Nanobody side chains against a DUF1330 domain-containing protein

A phenylalanine sat on a helical stretch of the target, a DUF1330 domain-containing protein from Alphaproteobacteria. The site around it was mostly helix with a little strand, and mixed hydrophobic side chains with polar and charged ones. The binder was a nanobody (VHH).

Target sequence, possibly a single domain of the protein: MKLKALVTALLMSVVGTASLAEKAKSFVVLDILPLKDGATLEQAYDYFKGVEPIFAKYDFHRSDAALEVLSIPRGPVTTDVVNLWATDNPQAAFDGIFADKDYLENHVPLRDSIFDLQAATIIVTKRGDTITTPTGKVTHP

Starting nanobody: QVQLQESGGGLVQAGGSLRLSCAASGNIPSNGFMGWYRQAPGKEREFVAAIMGSDFPTYADSVKGRFTISRDNAKNTVYLQMNSLKPEDTAVYYCASDFFSYWGQGTQVTVSS

The two are predicted to dock like this:
């Protein structure tokens, strides 16, 4: 029996307004990355900056700058950084990323020096349906 | 602190099948990454297949439709079913875990024409 730590996806409940006809991606991937001892948030942000253009080739886009964790009031998850990656096709994105030689040769060693990957969690989510209310639209949680 | 042990390689005639196994020791999350890479003599290592959790397989274009990755979390083991093998599939096949942080020592697959 696995006691699964429920991953808190609190940042995924809100979709920004599409007033400029910007199309939201259908899926969001949460990337929960504890730092290794001695690693810094600046090193983590530099890594994310370096991989962003590589992952973008595969429709895997950072939704925000890396989110610094201020507190974890409840639950067993421990992390210093949360990333949100948006895509319309997580399968195709992972197919591309896992085959990308630049990522594997030049960025994975850096990632491994910064993050405790054994404690990392990745969650693939789909955006919910929009619910229309008398005062507007509300994204389904 | 994760160790990976591949098995199931060998010599097979073109058109044949093999099933590779990769048993992991240590703590690998049940929803984590496990995958396969291969390296032929004189070539760069290339991605073959990976699975995250039990339901999220990924494949290189060169093996789609011929290879199937699966995972048995109770046994902490990932499998690669390789069908319709071609001489071009000849390589050392490496298991990887934890988004490429851990690698096995490899198993030789040789496909004769």
């Amino acid at each position: 029996m696995k006691l699964k730590a429920l991953v808190t996806a609190l940042l995924m409940s809100v979709v920004g307004t599409a007033s400029l006809a910007e199309k939201a991606k259908s899926f969001v991937v949460l990337d929960i990355l504890p730092l290794k001892d001695g690693a810094t948030l600046e090193q983590a942000y530099d890594y994310f900056k370096g991989v962003e253009p590589i992952f973008a080739k595969y429709d895997f886009h950072r939704s925000d700058a890396a989110l610094e964790v201020l507190s974890i009031p409840r639950g067993p998850v421990t992390t210093d950084v949360v990333n949100l990656w948006a895509t319309d096709n997580p399968q195709a994105a992972f197919d591309g990323i896992f085959a990308d030689k630049d990522y594997l040769e030049n960025h994975v060693p850096l990632r491994d020096s910064i993050f405790d990957l054994q404690a990392a969690t990745i969650i693939v989510t789909k955006r919910g349906d929009t619910i229309t209310t008398p005062t507007g639209k509300v994204t389904h949680p | 602190q994760v160790q990976l042990q591949e098995s199931g390689g060998g010599l097979v005639q073109a058109g044949g099948s093999l099933r590779l196994s990769c048993a992991a020791s240590g703590n690998i999350p049940s929803n984590g990454f496990m995958g396969w890479y291969r390296q032929a003599p004189g070539k760069e290592r290339e991605f073959v297949a990976a699975i995250m959790g039990s339901d999220f397989p990924t494949y290189a274009d060169s093996v789609k439709g011929r290879f199937t990755i699966s995972r048995d979390n109770a046994k902490n083991t990932v499998y690669l079913q390789m069908n319709s093998l071609k001489p071009e599939d000849t390589a050392v096949y490496y298991c990887a875990s934890d988004f490429f942080s851990y690698w096995g020592q490899g198993t030789q697959v040789t496909v004769s024409s």

All structures and outcomes here came from predictions of the interface, and no affinity was measured. At each step a script made a swap in the template, meaning the best design so far, and the result was compared with that template. The first template was the starting nanobody, which had no reliable predicted placement on the target. Residues are numbered sequentially along each chain, not by an antibody scheme.

Step 1. Per the model, binding moved downward after F100→Y in the binder's CDR3. The swap added a hydroxyl to the tip of an aromatic ring, making it more polar. Neither version could be placed on the target with confidence, so there were no contacts to explain the drop. The starting design remained the template.

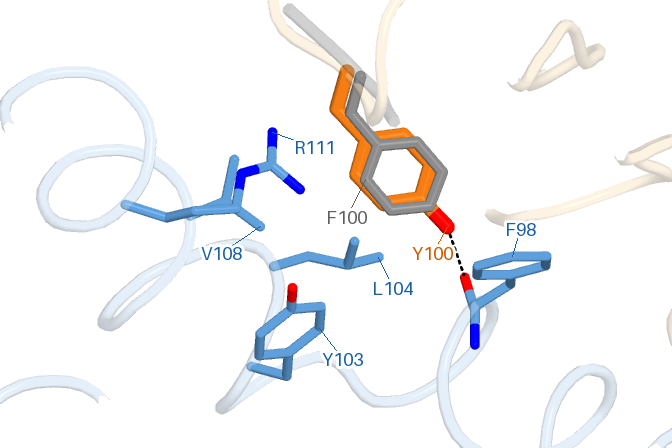
F100→Y near target F98, Y103, L104, V108 and R111, with the old side chain in gray, the new one in orange and target residues in blue. In every panel, a dashed line is a polar contact in that particular model; the text counts only contacts that most of the models share.

Step 2. When F33→K was applied to CDR1, predicted binding went down. A flat hydrophobic ring gave way to a flexible, positively charged chain. The loss of hydrophobic surface may have mattered, but both poses were too uncertain to show it. F33 was kept.

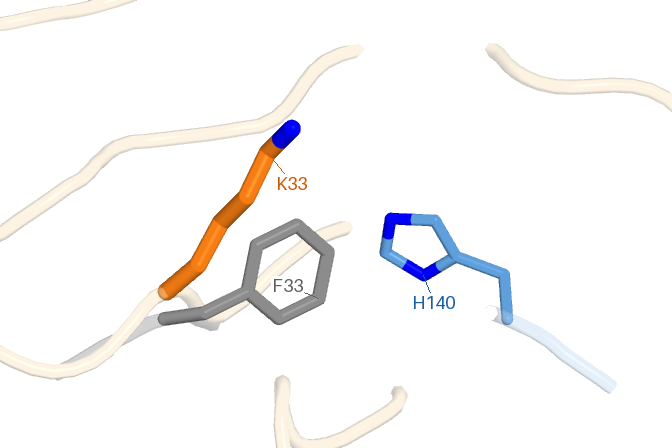
F33→K near target H140, with the old binder laid onto the new pose.

Step 3. The swap F99→W in CDR3 left predicted affinity about unchanged. The side chain grew but stayed aromatic, and the nanobody still lacked a dependable position on the target. With no evident benefit from the larger ring, the template kept F99.

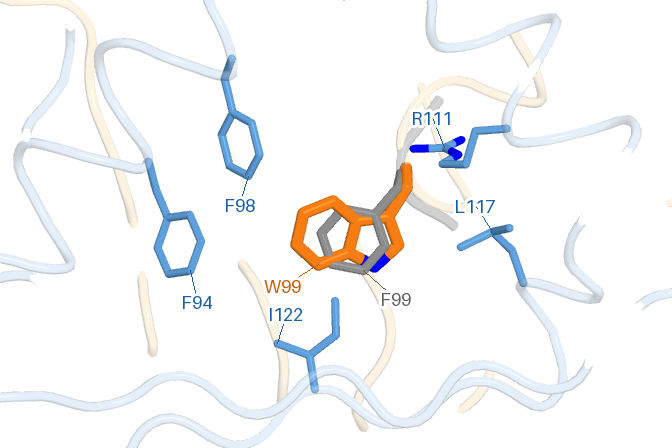
F99→W with target F94, F98, R111, L117 and I122.

Step 4. With Y102→F in CDR3, the binder was expected to stick about as tightly as before. This removed the hydroxyl and left the ring. No contacts could be trusted in either version, and the swap was not adopted.

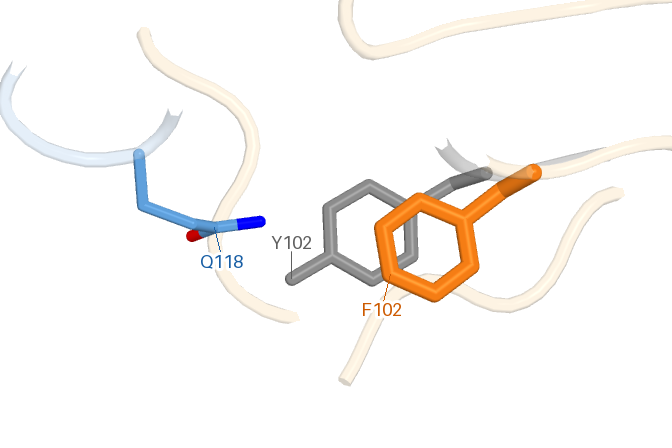
Y102→F beside target Q118.

Step 5. Once Y102→D was made, the modelled interaction was undermined. Aspartate replaced the ring with a short, negatively charged side chain. The pose remained unresolved, so it was unclear whether the charge or the lost bulk was responsible. Y102 stayed.

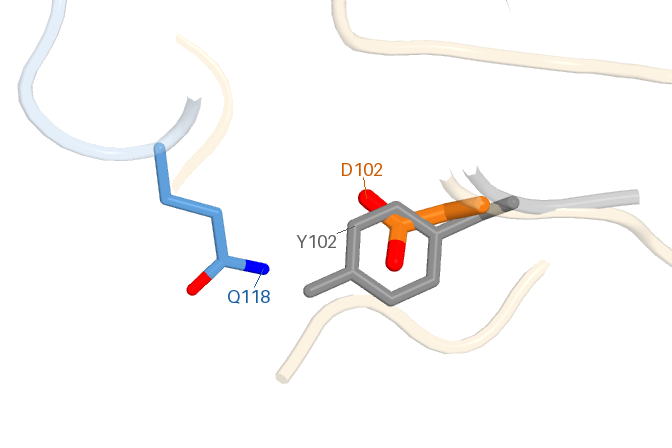
Y102→D beside target Q118.

Step 6. Computed binding moved neither up nor down to any clear degree after Y102→L. Again the binder had no settled placement. Together with steps 4 and 5, this suggested that position 102 could do without an aromatic ring if the replacement was fairly large and uncharged. The template did not change.

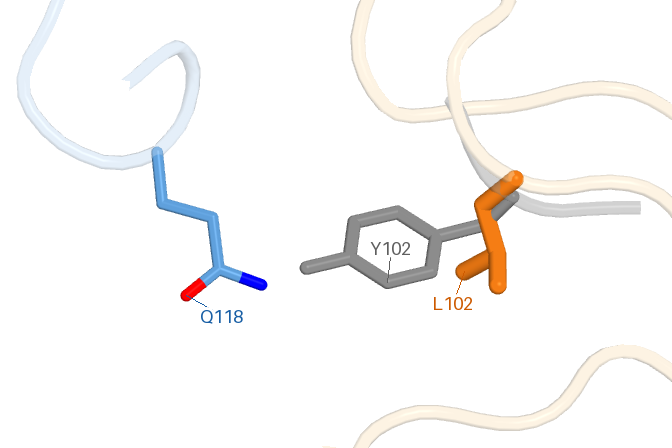
Y102→L beside target Q118.

Step 7. With F100→W applied to CDR3, predicted binding went up. The nanobody now had a credible pose, in which W100 lay against the target's F98, Y103, L104 and V108. The broad indole ring probably covered this hydrophobic patch more fully than phenylalanine could. Tyrosine had fared worse in step 1, so the useful addition seemed to be ring surface and not a polar tip. This design became the template.

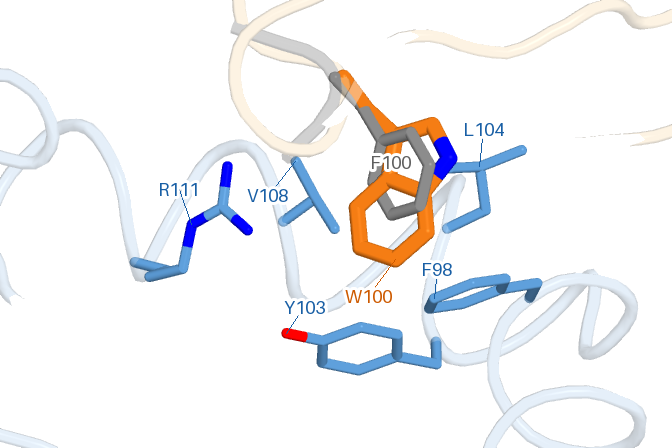
F100→W with target F98, Y103, L104, V108 and R111.

Step 8. The swap Y102→F, now made in the W100 template, kept predicted affinity roughly where it was. The binder's Y102 had formed a hydrogen bond to the target's Q118, whereas F102 simply rested against that residue. Either the bond contributed little or the ring contact made up for it. Y102 was retained.

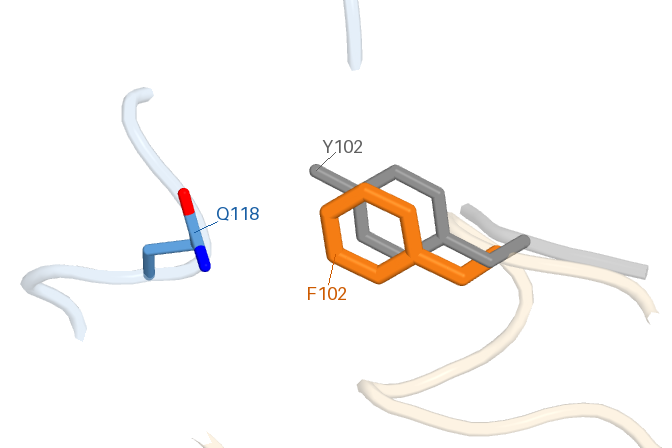
Y102→F in the W100 design, beside target Q118.

Step 9. With F33→L in CDR1, the binder was predicted to stick far less tightly. F33 had pressed against the target's F98, and with leucine in its place the model could no longer position the nanobody reliably. Leucine is also hydrophobic, so greasiness alone was apparently not enough. Since lysine had also lost ground in step 2, the flat shape and reach of the ring were the likely requirements. The template kept F33.

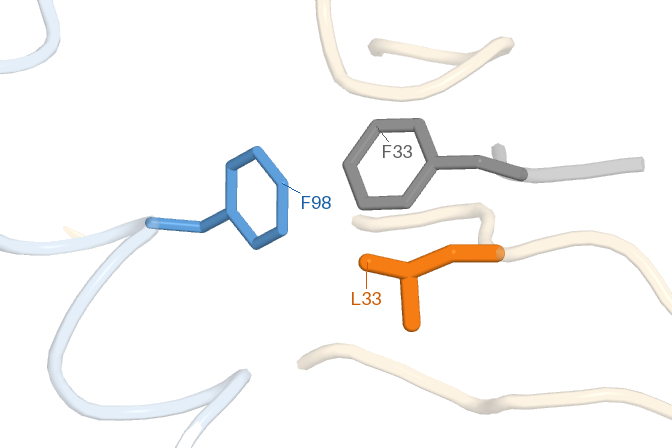
F33→L beside target F98.

Step 10. After P29→S in CDR1, the modelled interaction was largely preserved. The binder's P29 had only grazed the target's Q118, and S29 made no consistent contact. The position appeared to lie at the rim of the interface, where trading a rigid proline for a small polar residue mattered little. The swap was not carried forward.

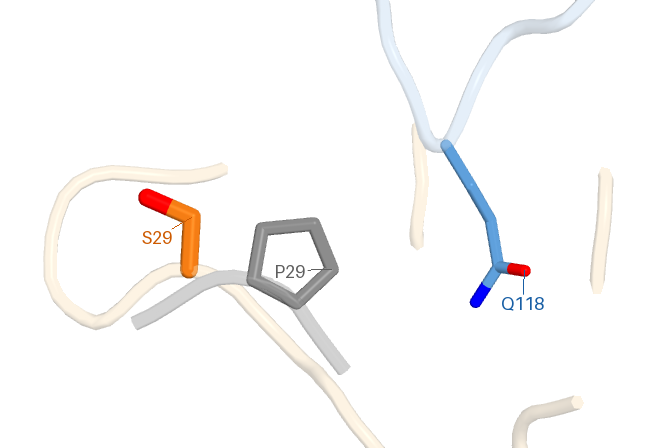
P29→S near target Q118.

Step 11. Per the model, binding moved sharply upward after T58→S in CDR2. T58 had hydrogen-bonded to the target's Q91 and leaned on its F98. S58 kept these contacts and also sat against the target's D95, forming a hydrogen bond with it. Serine has threonine's hydroxyl without the neighboring methyl, and the slimmer side chain plausibly let that hydroxyl reach the carboxylate. The design carrying S58 and W100 became the template.

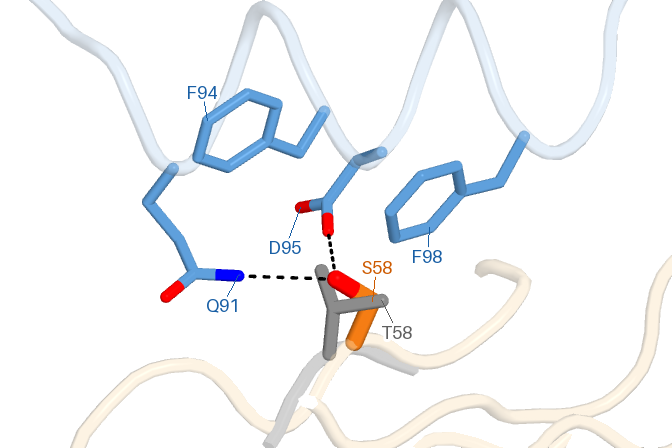
T58→S with target Q91, F94, D95 and F98.

Step 12. When F99→S was applied to CDR3, computed binding went down. F99 had made a backbone hydrogen bond to the target's R111 and had lain against its I122, while S99 only brushed target V108, R111 and D112. Other contacts shifted too. Binder P29 met target Q118, and binder Y59 and D98 gained backbone hydrogen bonds to target D95 and R111, respectively. However, binder F56 left target P90, binder W100 left target Y103, and binder Y102 lost its bond to target Q118. A large side chain at 99 seemed to help hold the whole interface in register, so F99 stayed.

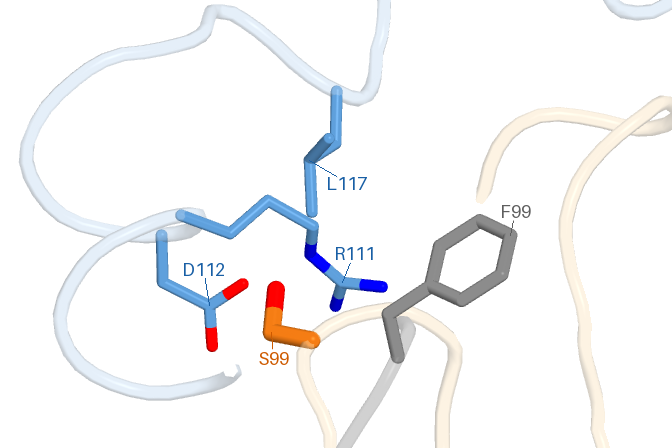
F99→S near target R111, D112 and L117, with the old binder laid onto the new pose.

Step 13. The swap P57→I in CDR2 raised predicted affinity by a large margin. Both residues made the same backbone hydrogen bond to the target's Q91, so the local contacts did not explain the gain. The new contact lay over in CDR3, where binder S101 hydrogen-bonded to target D112. Proline restricts the backbone, and removing it may have let the nanobody seat itself better. I57 joined S58 and W100 in the template.

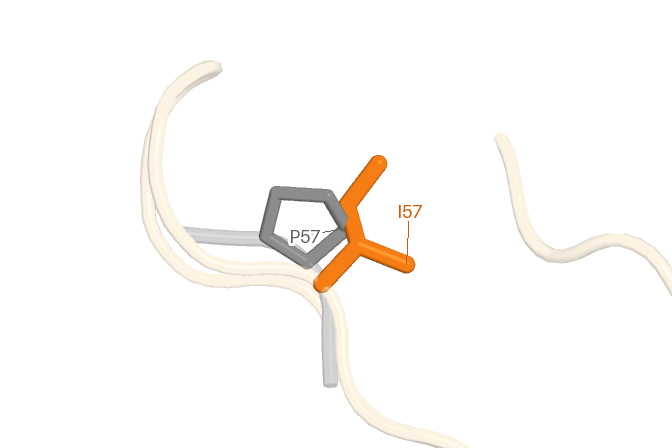
P57→I, with no target residue close enough to be drawn.

Step 14. With F99→Y in CDR3, the binder was expected to hold the target about as firmly as before. Y99 kept both the backbone hydrogen bond to target R111 and the contact with target I122, and its hydroxyl found no evident partner. Alongside tryptophan and serine, this suggested that the position needed bulk but was not particular about which ring supplied it. F99 was kept.

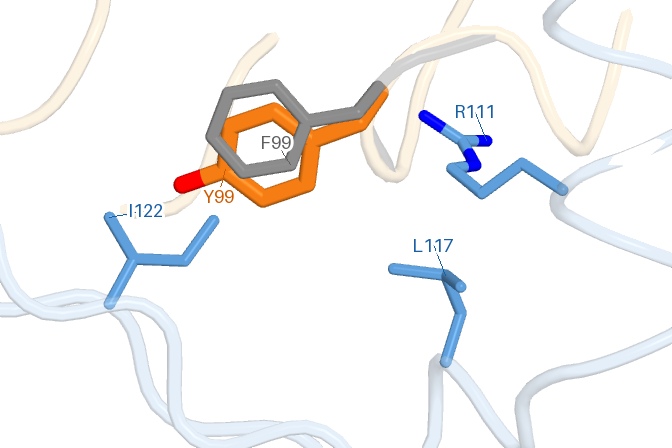
F99→Y with target R111, L117 and I122.

Step 15. Once F56→Y was made in CDR2, the predicted interaction was essentially preserved. Either ring nestled against the target's P90, Q91, F94 and V124. The shared ring presumably did the work, with room for a hydroxyl but no reward for it. The template kept F56.

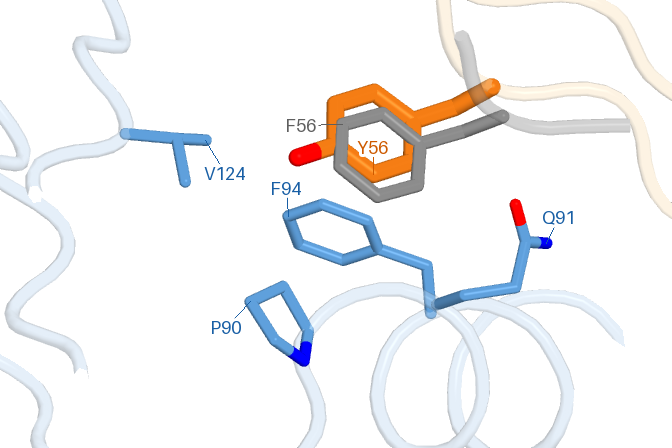
F56→Y with target P90, Q91, F94 and V124.

Step 16. Modelled binding moved steeply downward after S58→D in CDR2. S58 had hydrogen-bonded to the target's Q91 and D95. D58 lost those bonds but remained against D95, bringing negative charges close together. Repulsion and the missing hydroxyl donor probably both contributed. In light of step 11, this spot seemed to suit a small, neutral donor, and S58 stayed.

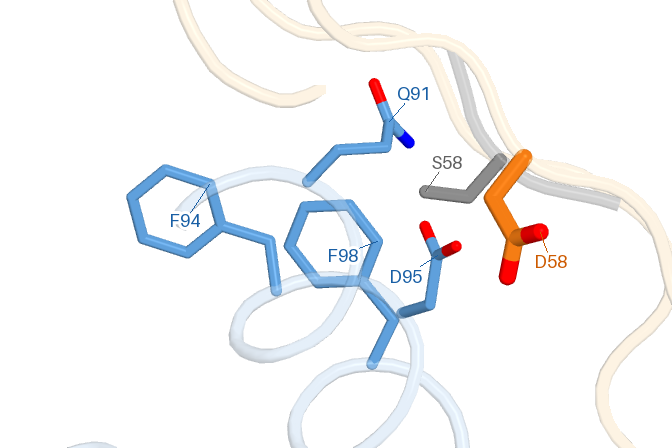
S58→D with target Q91, F94, D95 and F98.

Step 17. With I57→Y applied to CDR2, predicted binding stayed about flat. The backbone hydrogen bond to target Q91 persisted. Elsewhere, binder E44 came against target K101, binder F56 traded target P90 and V124 for target F98, and binder S58 lost its bond to target Q91. These shifts apparently balanced out. That such different side chains fared alike fitted the idea that the gain in step 13 came from removing proline. I57 was retained.

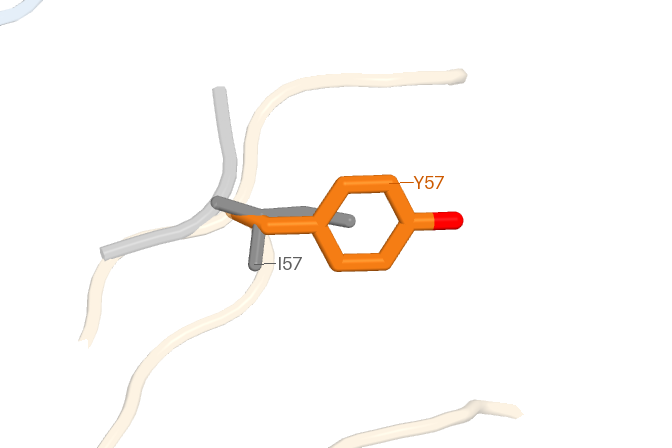
I57→Y, with no target residue near enough to be shown.

The best design overall was the template from step 13, carrying P57→I + T58→S + F100→W. It was predicted to bind far better than the starting nanobody, and its interface was modelled with confidence.

Final nanobody: QVQLQESGGGLVQAGGSLRLSCAASGNIPSNGFMGWYRQAPGKEREFVAAIMGSDFISYADSVKGRFTISRDNAKNTVYLQMNSLKPEDTAVYYCASDFWSYWGQGTQVTVSS

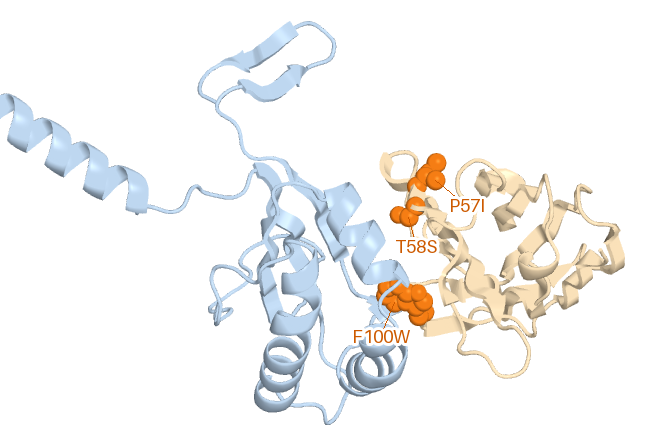
The whole final complex, with the target in pale blue, the binder in pale orange and the side chains changed by P57→I + T58→S + F100→W as orange spheres.

The predictions favored a binder that enclosed the target's F98 in hydrophobic side chains. Binder F33, F47, A50, M52 and W100 all touched it, and binder Y37 hydrogen-bonded to its backbone. Of the residues tried, phenylalanine was preferred at binder position 33 and tryptophan at 100, where it also reached target Y103, L104 and V108. On the flanks, either phenylalanine or tyrosine served at binder position 56, against target P90, Q91, F94 and V124, and at 99, against target I122.

Among the polar contacts, the predictions favored serine at binder position 58, facing target Q91 and D95, next to isoleucine or tyrosine at 57. Binder S101 bonded to target R111 and D112, and binder E44 formed a salt bridge with target K101, though neither position was varied. Binder positions 29 and 102 were more forgiving. The choices to avoid, according to the model, were leucine or lysine at 33, proline at 57, threonine or aspartate at 58, serine at 99 and, on weaker evidence from uncertain poses, tyrosine at 100 and aspartate at 102.